Target, the PTS EIIA type-4 domain-containing protein from Gemmatimonadota: MTHLKGVVVAHAGLAAAMIAAAEQIAGSDSGLVAVSNVDCDRGTLEEKITVAVGDASAIVFIDMPSGSCLVAAMRRLGERQGVRVVTGVNLAMLVEFIFHRDGEPDEVAEHIAAVGARAVAAR

Starting design, a 67-residue minibinder: QKKIKRLKIILKKDGEEFYIYMWINLETGKVNAFLTKFGEFLLDISTNDPKELEEFIKKAKEIVKKQ

In silico complex, binder last:
Amino acid sequence: MTHLKGVVVAHAGLAAAMIAAAEQIAGSDSGLVAVSNVDCDRGTLEEKITVAVGDASAIVFIDMPSGSCLVAAMRRLGERQGVRVVTGVNLAMLVEFIFHRDGEPDEVAEHIAAVGARAVAAR
Amino acid sequence: QKKIKRLKIILKKDGEEFYIYMWINLETGKVNAFLTKFGEFLLDISTNDPKELEEFIKKAKEIVKKQ
Repeated sequence: MTHLKGVVVAHAGLAAAMIAAAEQIAGSDSGLVAVSNVDCDRGTLEEKITVAVGDASAIVFIDMPSGSCLVAAMRRLGERQGVRVVTGVNLAMLVEFIFHRDGEPDEVAEHIAAVGARAVAAR
Repeated sequence: QKKIKRLKIILKKDGEEFYIYMWINLETGKVNAFLTKFGEFLLDISTNDPKELEEFIKKAKEIVKKQ
């Protein structure tokens, strides 16, 4: 069966740090890879995202709900079959991805987005 | 090839879904297991004792039934 790749696109070292945390919780061999926007213009960032996804079915996670990381992802991958983009990534989403990456891209993306939204609460 | 194994168990109660997520370190035999509801960890264990894992699963099912 198809196992989804997860590409985390974020500012600075955030993607790598979030992946490390998710792997501490849910184990190594997570299917997650990091892309940083450091020292990237838009074209460079688009290429890094495209290379990271490769030919895989994938979920692309973006740290902010808008901005250059999202724009870069959507320009290259917005119409790509088997690739879905999820914004506002948080740790709960990445853990959920690890345990659901054998599912279909559309269904997994919707589930993960719902999980991530419910994880946010003021206590 | 793989050094870990993952599995999930779906528990449903009154239209709500809960998961028991597990991953096993195949080199050590240690199991990490979690009862979750939409990403919230309700219960967890890390153990290499099969009896402790069995008790965890029973407790997780009881928690779901009380929901």

The target site comprised helical residues within 24–26, 92–100 and 111–119, along with loop residues G27, S28, D29, S30 and D102. The binder faced it with four strands. All structures and changes in binding were computed, not measured. Each mutant was compared with the parent sequence, meaning the best design up to that point.

## Mutant 1

Y19M/Y21F/F41N was scored against the parent sequence, and its predicted binding was judged far worse. Binder Y21 had hydrogen-bonded to target E96 and H100, which phenylalanine's side chain cannot do. Binder Y19 had rested on target H100, and binder F41 on target I25 and V95. The mutant could not be placed reliably, so the cause remained uncertain.

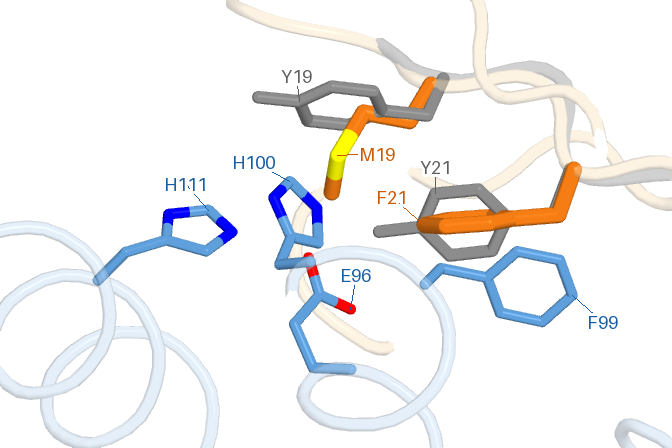
Y21F and Y19M laid onto the parent's pose near target E96, F99 and H100, with old side chains gray, new ones orange and target residues blue. In every panel, a dashed line is a polar contact in that particular model; the text goes by what most predictions agree on, which may be fewer bonds.

## Mutant 2

With K2Q/Y21W/W23E, the predicted verdict was severe impairment. Binder W23 had hydrogen-bonded to the backbone of target I25 and lain against A26 and G27. Glutamate offers neither that donor nor a flat ring, and binder W21 lacked tyrosine's hydroxyl. Either could explain why no dependable complex emerged.

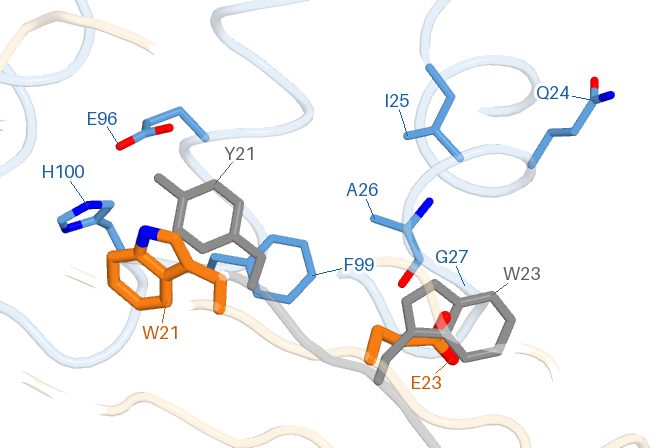
Y21W and W23E beside target I25, A26, E96 and H100.

## Mutant 3

Modeling suggested that R6K/K8R/F34N greatly loosened binding, leaving the pose unresolved. Binder R6 had hydrogen-bonded along the target backbone from A26 to D29. Lysine keeps the charge but lacks arginine's broad array of donors. Binder N34 also replaced a ring that had covered target I25.

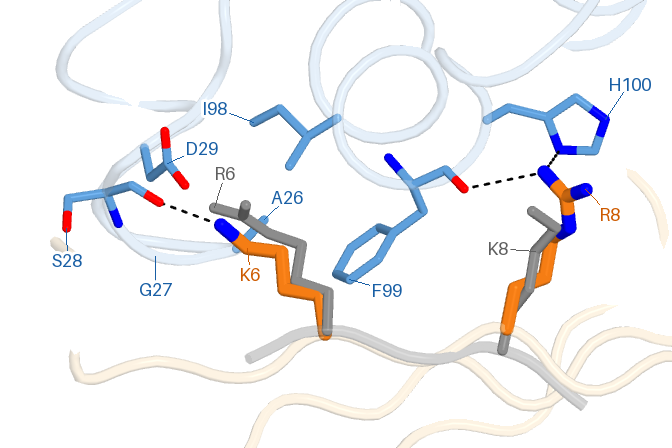
R6K and K8R beside target A26–D29, F99 and H100.

## Mutant 4

K8N/Y19T/W23Y was predicted to bind far worse and had no trustworthy pose. Binder K8 had reached the backbone of target F99, touched H100 and paired with D102. Asparagine was probably too short and lacked the charge, while the other changes removed one interface ring and shrank another.

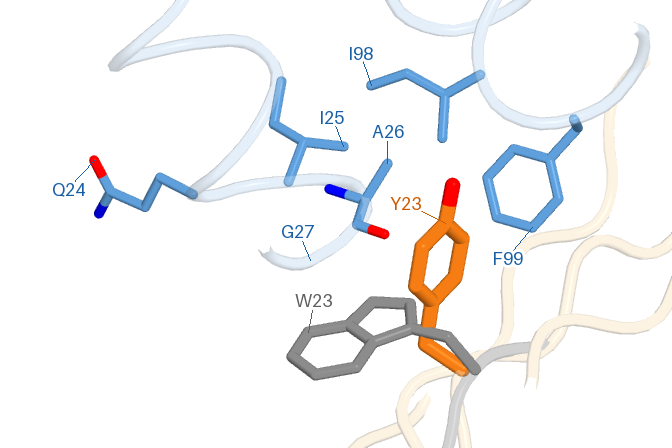
W23Y laid onto the parent's pose near target I25, A26 and G27.

## Mutant 5

Introducing L7A/K8L/F41L brought a large predicted impairment, with no settled placement. Binder L7 had only grazed target F99. The likelier costs were losing binder K8's polar tip and F41's ring.

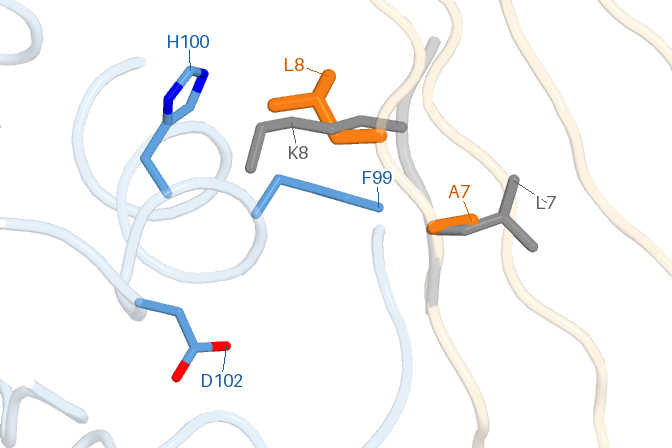
K8L and L7A near target F99, H100 and D102.

## Mutant 6

The modeled complex suggested that M22L/F38Y/D44T tightened binding, and this mutant became the parent sequence. Binder Y38 leaned on target R118 as phenylalanine had, position 22 still brushed target F99, and position 44 stayed clear of the target. These contacts did not explain the gain.

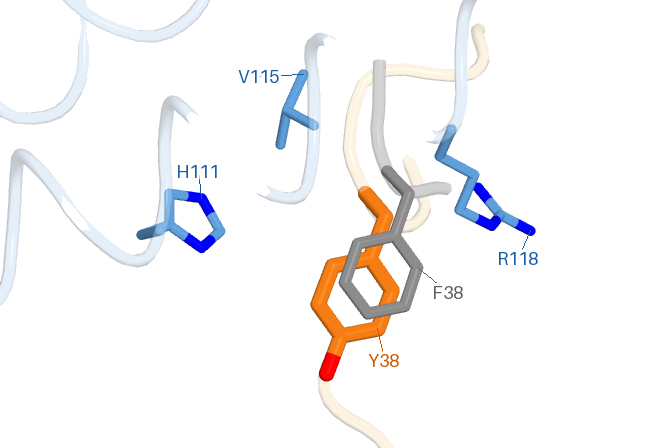
F38Y beside target H111, V115 and R118.

## Mutant 7

T36M/K37H/F41M was judged better in predicted binding and was carried forward. Binder K37 had hydrogen-bonded to target R118 through its backbone, but had also placed like charges together. Histidine plausibly eased that repulsion. Binder M36 lightly touched target V95 and E96, while binder M41 only skimmed target I25.

Elsewhere, binder E16 gained a salt bridge to target R118, binder Y19 reached target H111, and binder F34 reached target V95. No single change could be credited.

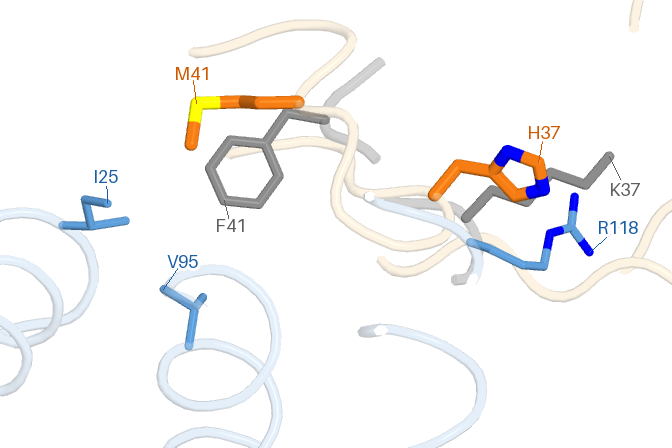
F41M and K37H near target I25, V95 and R118.

## Mutant 8

For K12E/W23A/F34L, the computed verdict was impairment. Binder A23 lost tryptophan's hydrogen bond to target I25 and most of its packing, and binder L34 no longer reached target V95. Binder Y19 also left target H111. A new bond from binder N32 to the target I25 backbone apparently could not compensate for the smaller side chains.

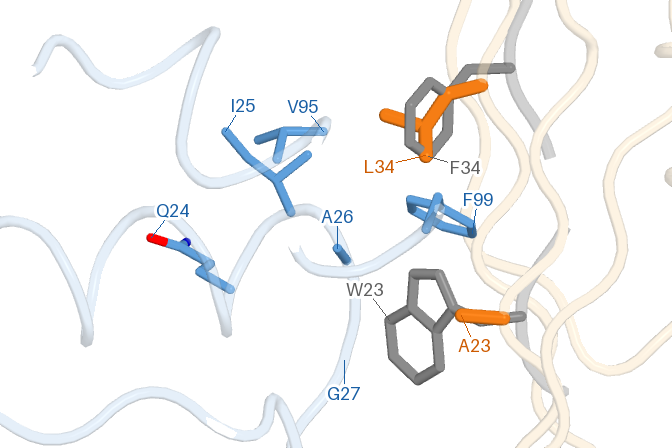
W23A and F34L beside target I25, A26, V95 and F99.

## Mutant 9

Modeling indicated that F34A/M36L/Y38V loosened binding sharply, and it gave no reliable arrangement. Binder F34 had covered target I25, V95 and F99, while binder Y38 had covered target A114, V115 and R118. Replacing both rings with small side chains probably stripped away too much packing.

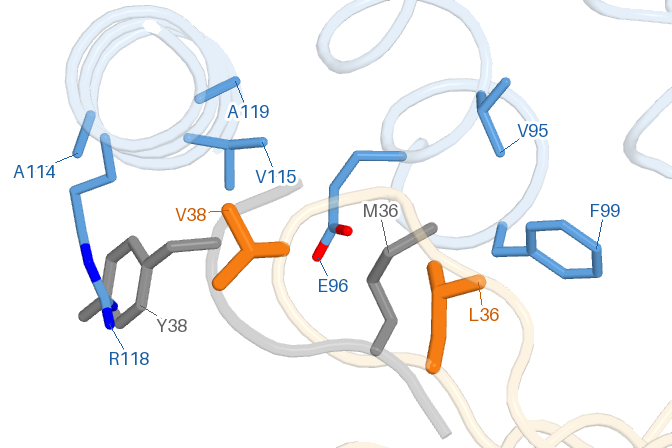
Y38V and M36L near target V95, E96, V115 and R118.

## Mutant 10

R6L/L22M/G39W was judged far worse in predicted binding, and its position was uncertain. Leucine could not supply binder R6's hydrogen bonds. Binder G39 had also sat close to target A92, V115 and A119, where tryptophan may not have fitted.

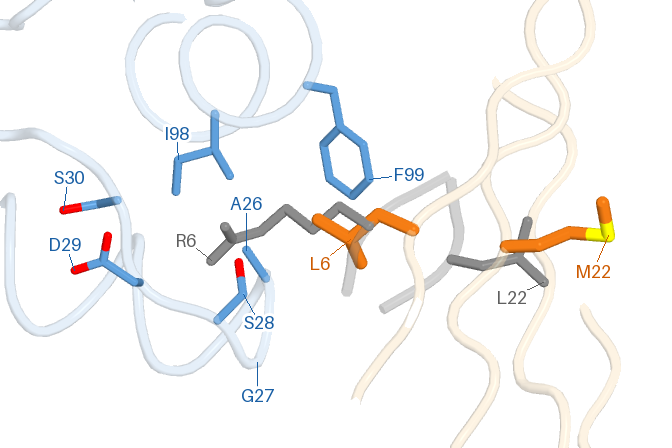
R6L and L22M near target A26–D29, I98 and F99.

## Mutant 11

With K8E/Y21L/L22V, the prediction was severe impairment and no credible pose. Binder E8 reversed a charge near the acidic target D102. Binder L21 gave up both the hydroxyl that bonded to target E96 and H100 and the ring that lay against F99.

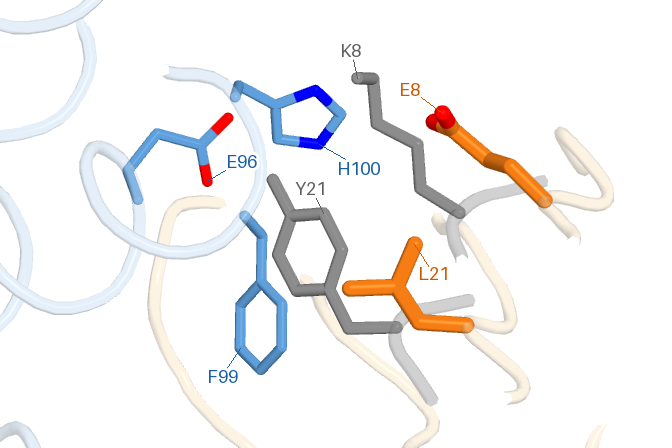
Y21L and K8E beside target E96, F99 and H100.

## Mutant 12

The modeled complex suggested that E17S/Y19W/Y38L weakened binding. Binder W19 kept target H100 but lost H111, and binder L38 kept target R118 but lost A114 and V115. Binder E16's salt bridge also disappeared. The two tyrosines seemed to fit this helix better than their replacements.

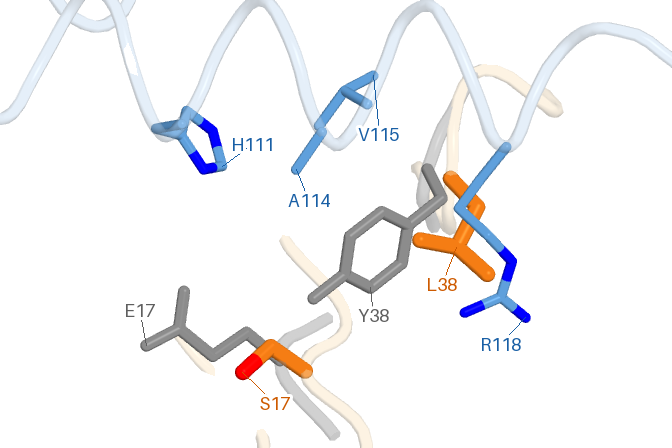
Y38L and E17S near target H111, A114, V115 and R118.

## Mutant 13

R6I/K8H/H37Y was predicted to bind far worse and could not be positioned with confidence. Isoleucine removed binder R6's donors, and histidine probably lacked binder K8's reach to the target F99 backbone. Both of the first strand's main anchors on the target may have suffered.

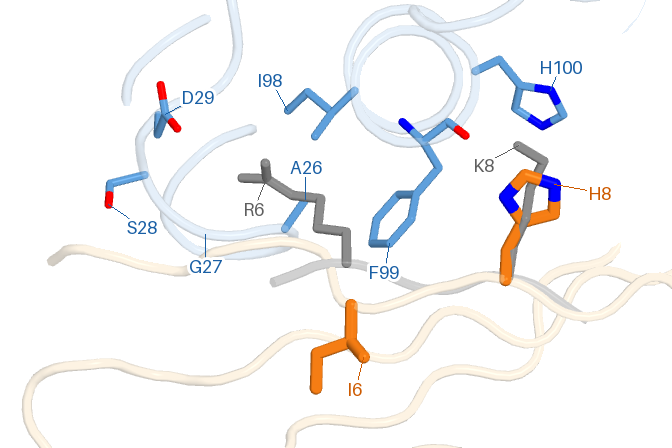
R6I and K8H laid onto the parent's pose near target A26–D29, F99 and H100.

## Mutant 14

For R6F/E17D/L22F, the predicted verdict was essentially no change, and the parent sequence was retained. Binder F6 lost arginine's hydrogen bonds but still packed against target I98 and F99. Binder W23 switched its backbone partner from target I25 to S28, N32 bonded to target A26, and I4 met target D29, although F34 left target V95. Ring packing and these rearrangements may have offset the loss, so arginine was not indispensable.

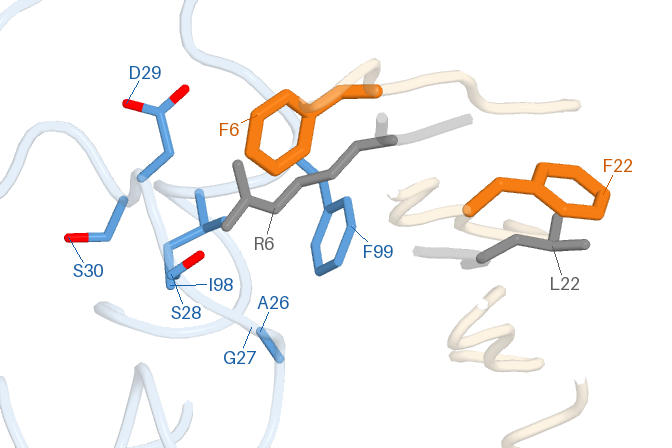
R6F and L22F near target A26–D29, I98 and F99.

## Mutant 15

Modeling suggested that E17S/Y21F/M41E greatly loosened binding, with no clear pose. As in mutant 1, binder position 21 lost its hydroxyl. However, binder E41 also introduced a charge near the hydrophobic target I25, so the hydroxyl's contribution was not isolated.

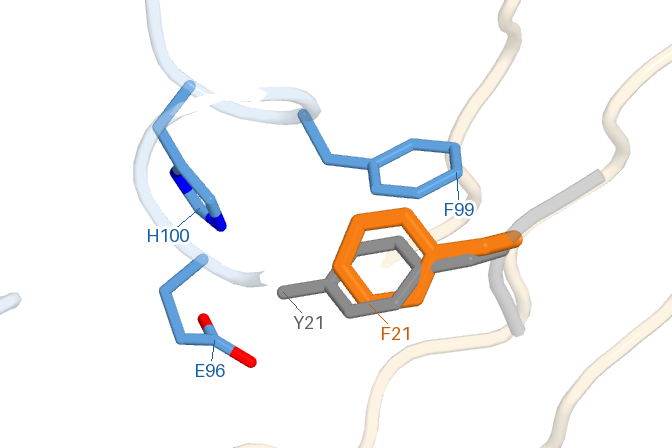
Y21F laid onto the parent's pose beside target E96, F99 and H100.

## Mutant 16

R6K/K8D/Y19F was judged far worse in predicted binding, again without a dependable complex. Binder K6 offered neither arginine's spread of donors nor an aromatic face. The binder's short, acidic D8 seemed poorly suited to replace a lysine that had donated a hydrogen bond to the target F99 backbone.

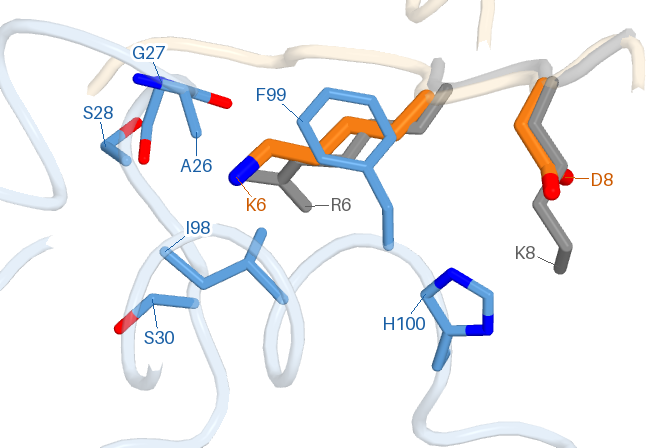
R6K and K8D laid onto the parent's pose near target A26–S28, F99 and H100.

## Mutant 17

Introducing I4T/L7S/E27K gave a predicted improvement, and this became the parent sequence. Binder I4 had only brushed target S28. T4 hydrogen-bonded to that residue's side chain and backbone, and its own backbone bonded to target D29. Binder K3 also bonded to target D29 through its backbone, and binder W23 added packing on target I25.

Binder positions 7 and 27 gained no contacts. A small polar residue suiting the polar loop was therefore the likeliest explanation, though I4T was not tested alone.

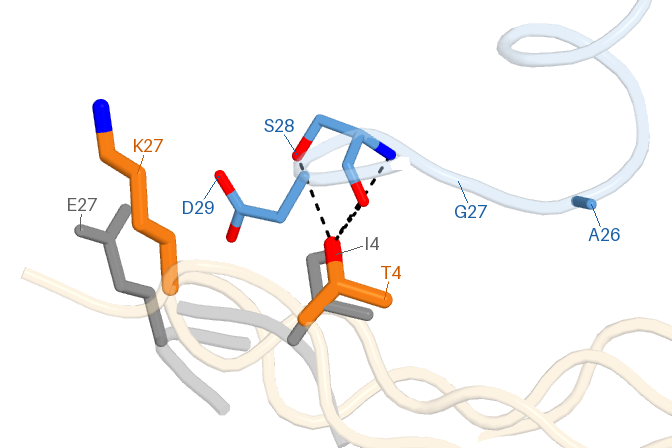
I4T and E27K with target A26, G27, S28 and D29.

## Mutant 18

The modeled complex suggested that K8R/Y38K/E40T loosened binding markedly. Binder R8 preserved lysine's contacts, and position 40 stayed off the target. Binder K38 lost the packing on target V115 and brought positive charge beside R118, while binder E16's salt bridge vanished. Disruption around target R118 was the most plausible cause.

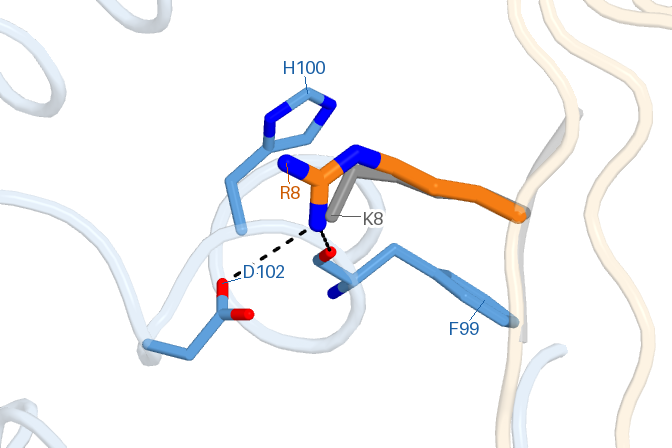
K8R beside target F99, H100 and D102.

## The final design

The best design was mutant 17, which combined M22L/F38Y/D44T, T36M/K37H/F41M and I4T/L7S/E27K. It was predicted to bind far better than the starting design, with a confidently modeled interface.

Final sequence: QKKTKRSKIILKKDGEEFYIYLWINLKTGKVNAFLMHYGEMLLTISTNDPKELEEFIKKAKEIVKKQ

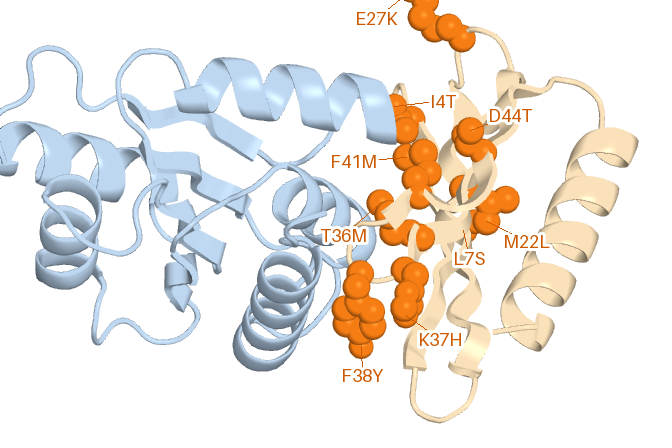
The final complex, with the target pale blue, the binder pale orange and side chains that differ from the start as orange spheres.

## What the target wants

Because changes came in groups, the preferences of individual positions remain inferences. Along the target's I25–D29 stretch, the predictions favored hydrogen-bonding partners: threonine at binder position 4, arginine at 6 and tryptophan at 23. Phenylalanine at 6 was tolerated in one combination, whereas mutants with lysine or aliphatic residues there fared badly.

Around target E96, F99, H100 and D102, they favored tyrosines at binder positions 19 and 21 and a long, positive side chain at 8. The hydrophobic patch of target I25, V95 and F99 was best served by phenylalanine at binder position 34. Near target V115 and R118, they favored tyrosine at binder position 38 and glutamate at 16.

The predictions argued against shrinking the rings at binder positions 19, 21, 23, 34 and 38, removing the hydroxyl at 21, putting an acidic residue at 8, or placing positive charge beside target R118.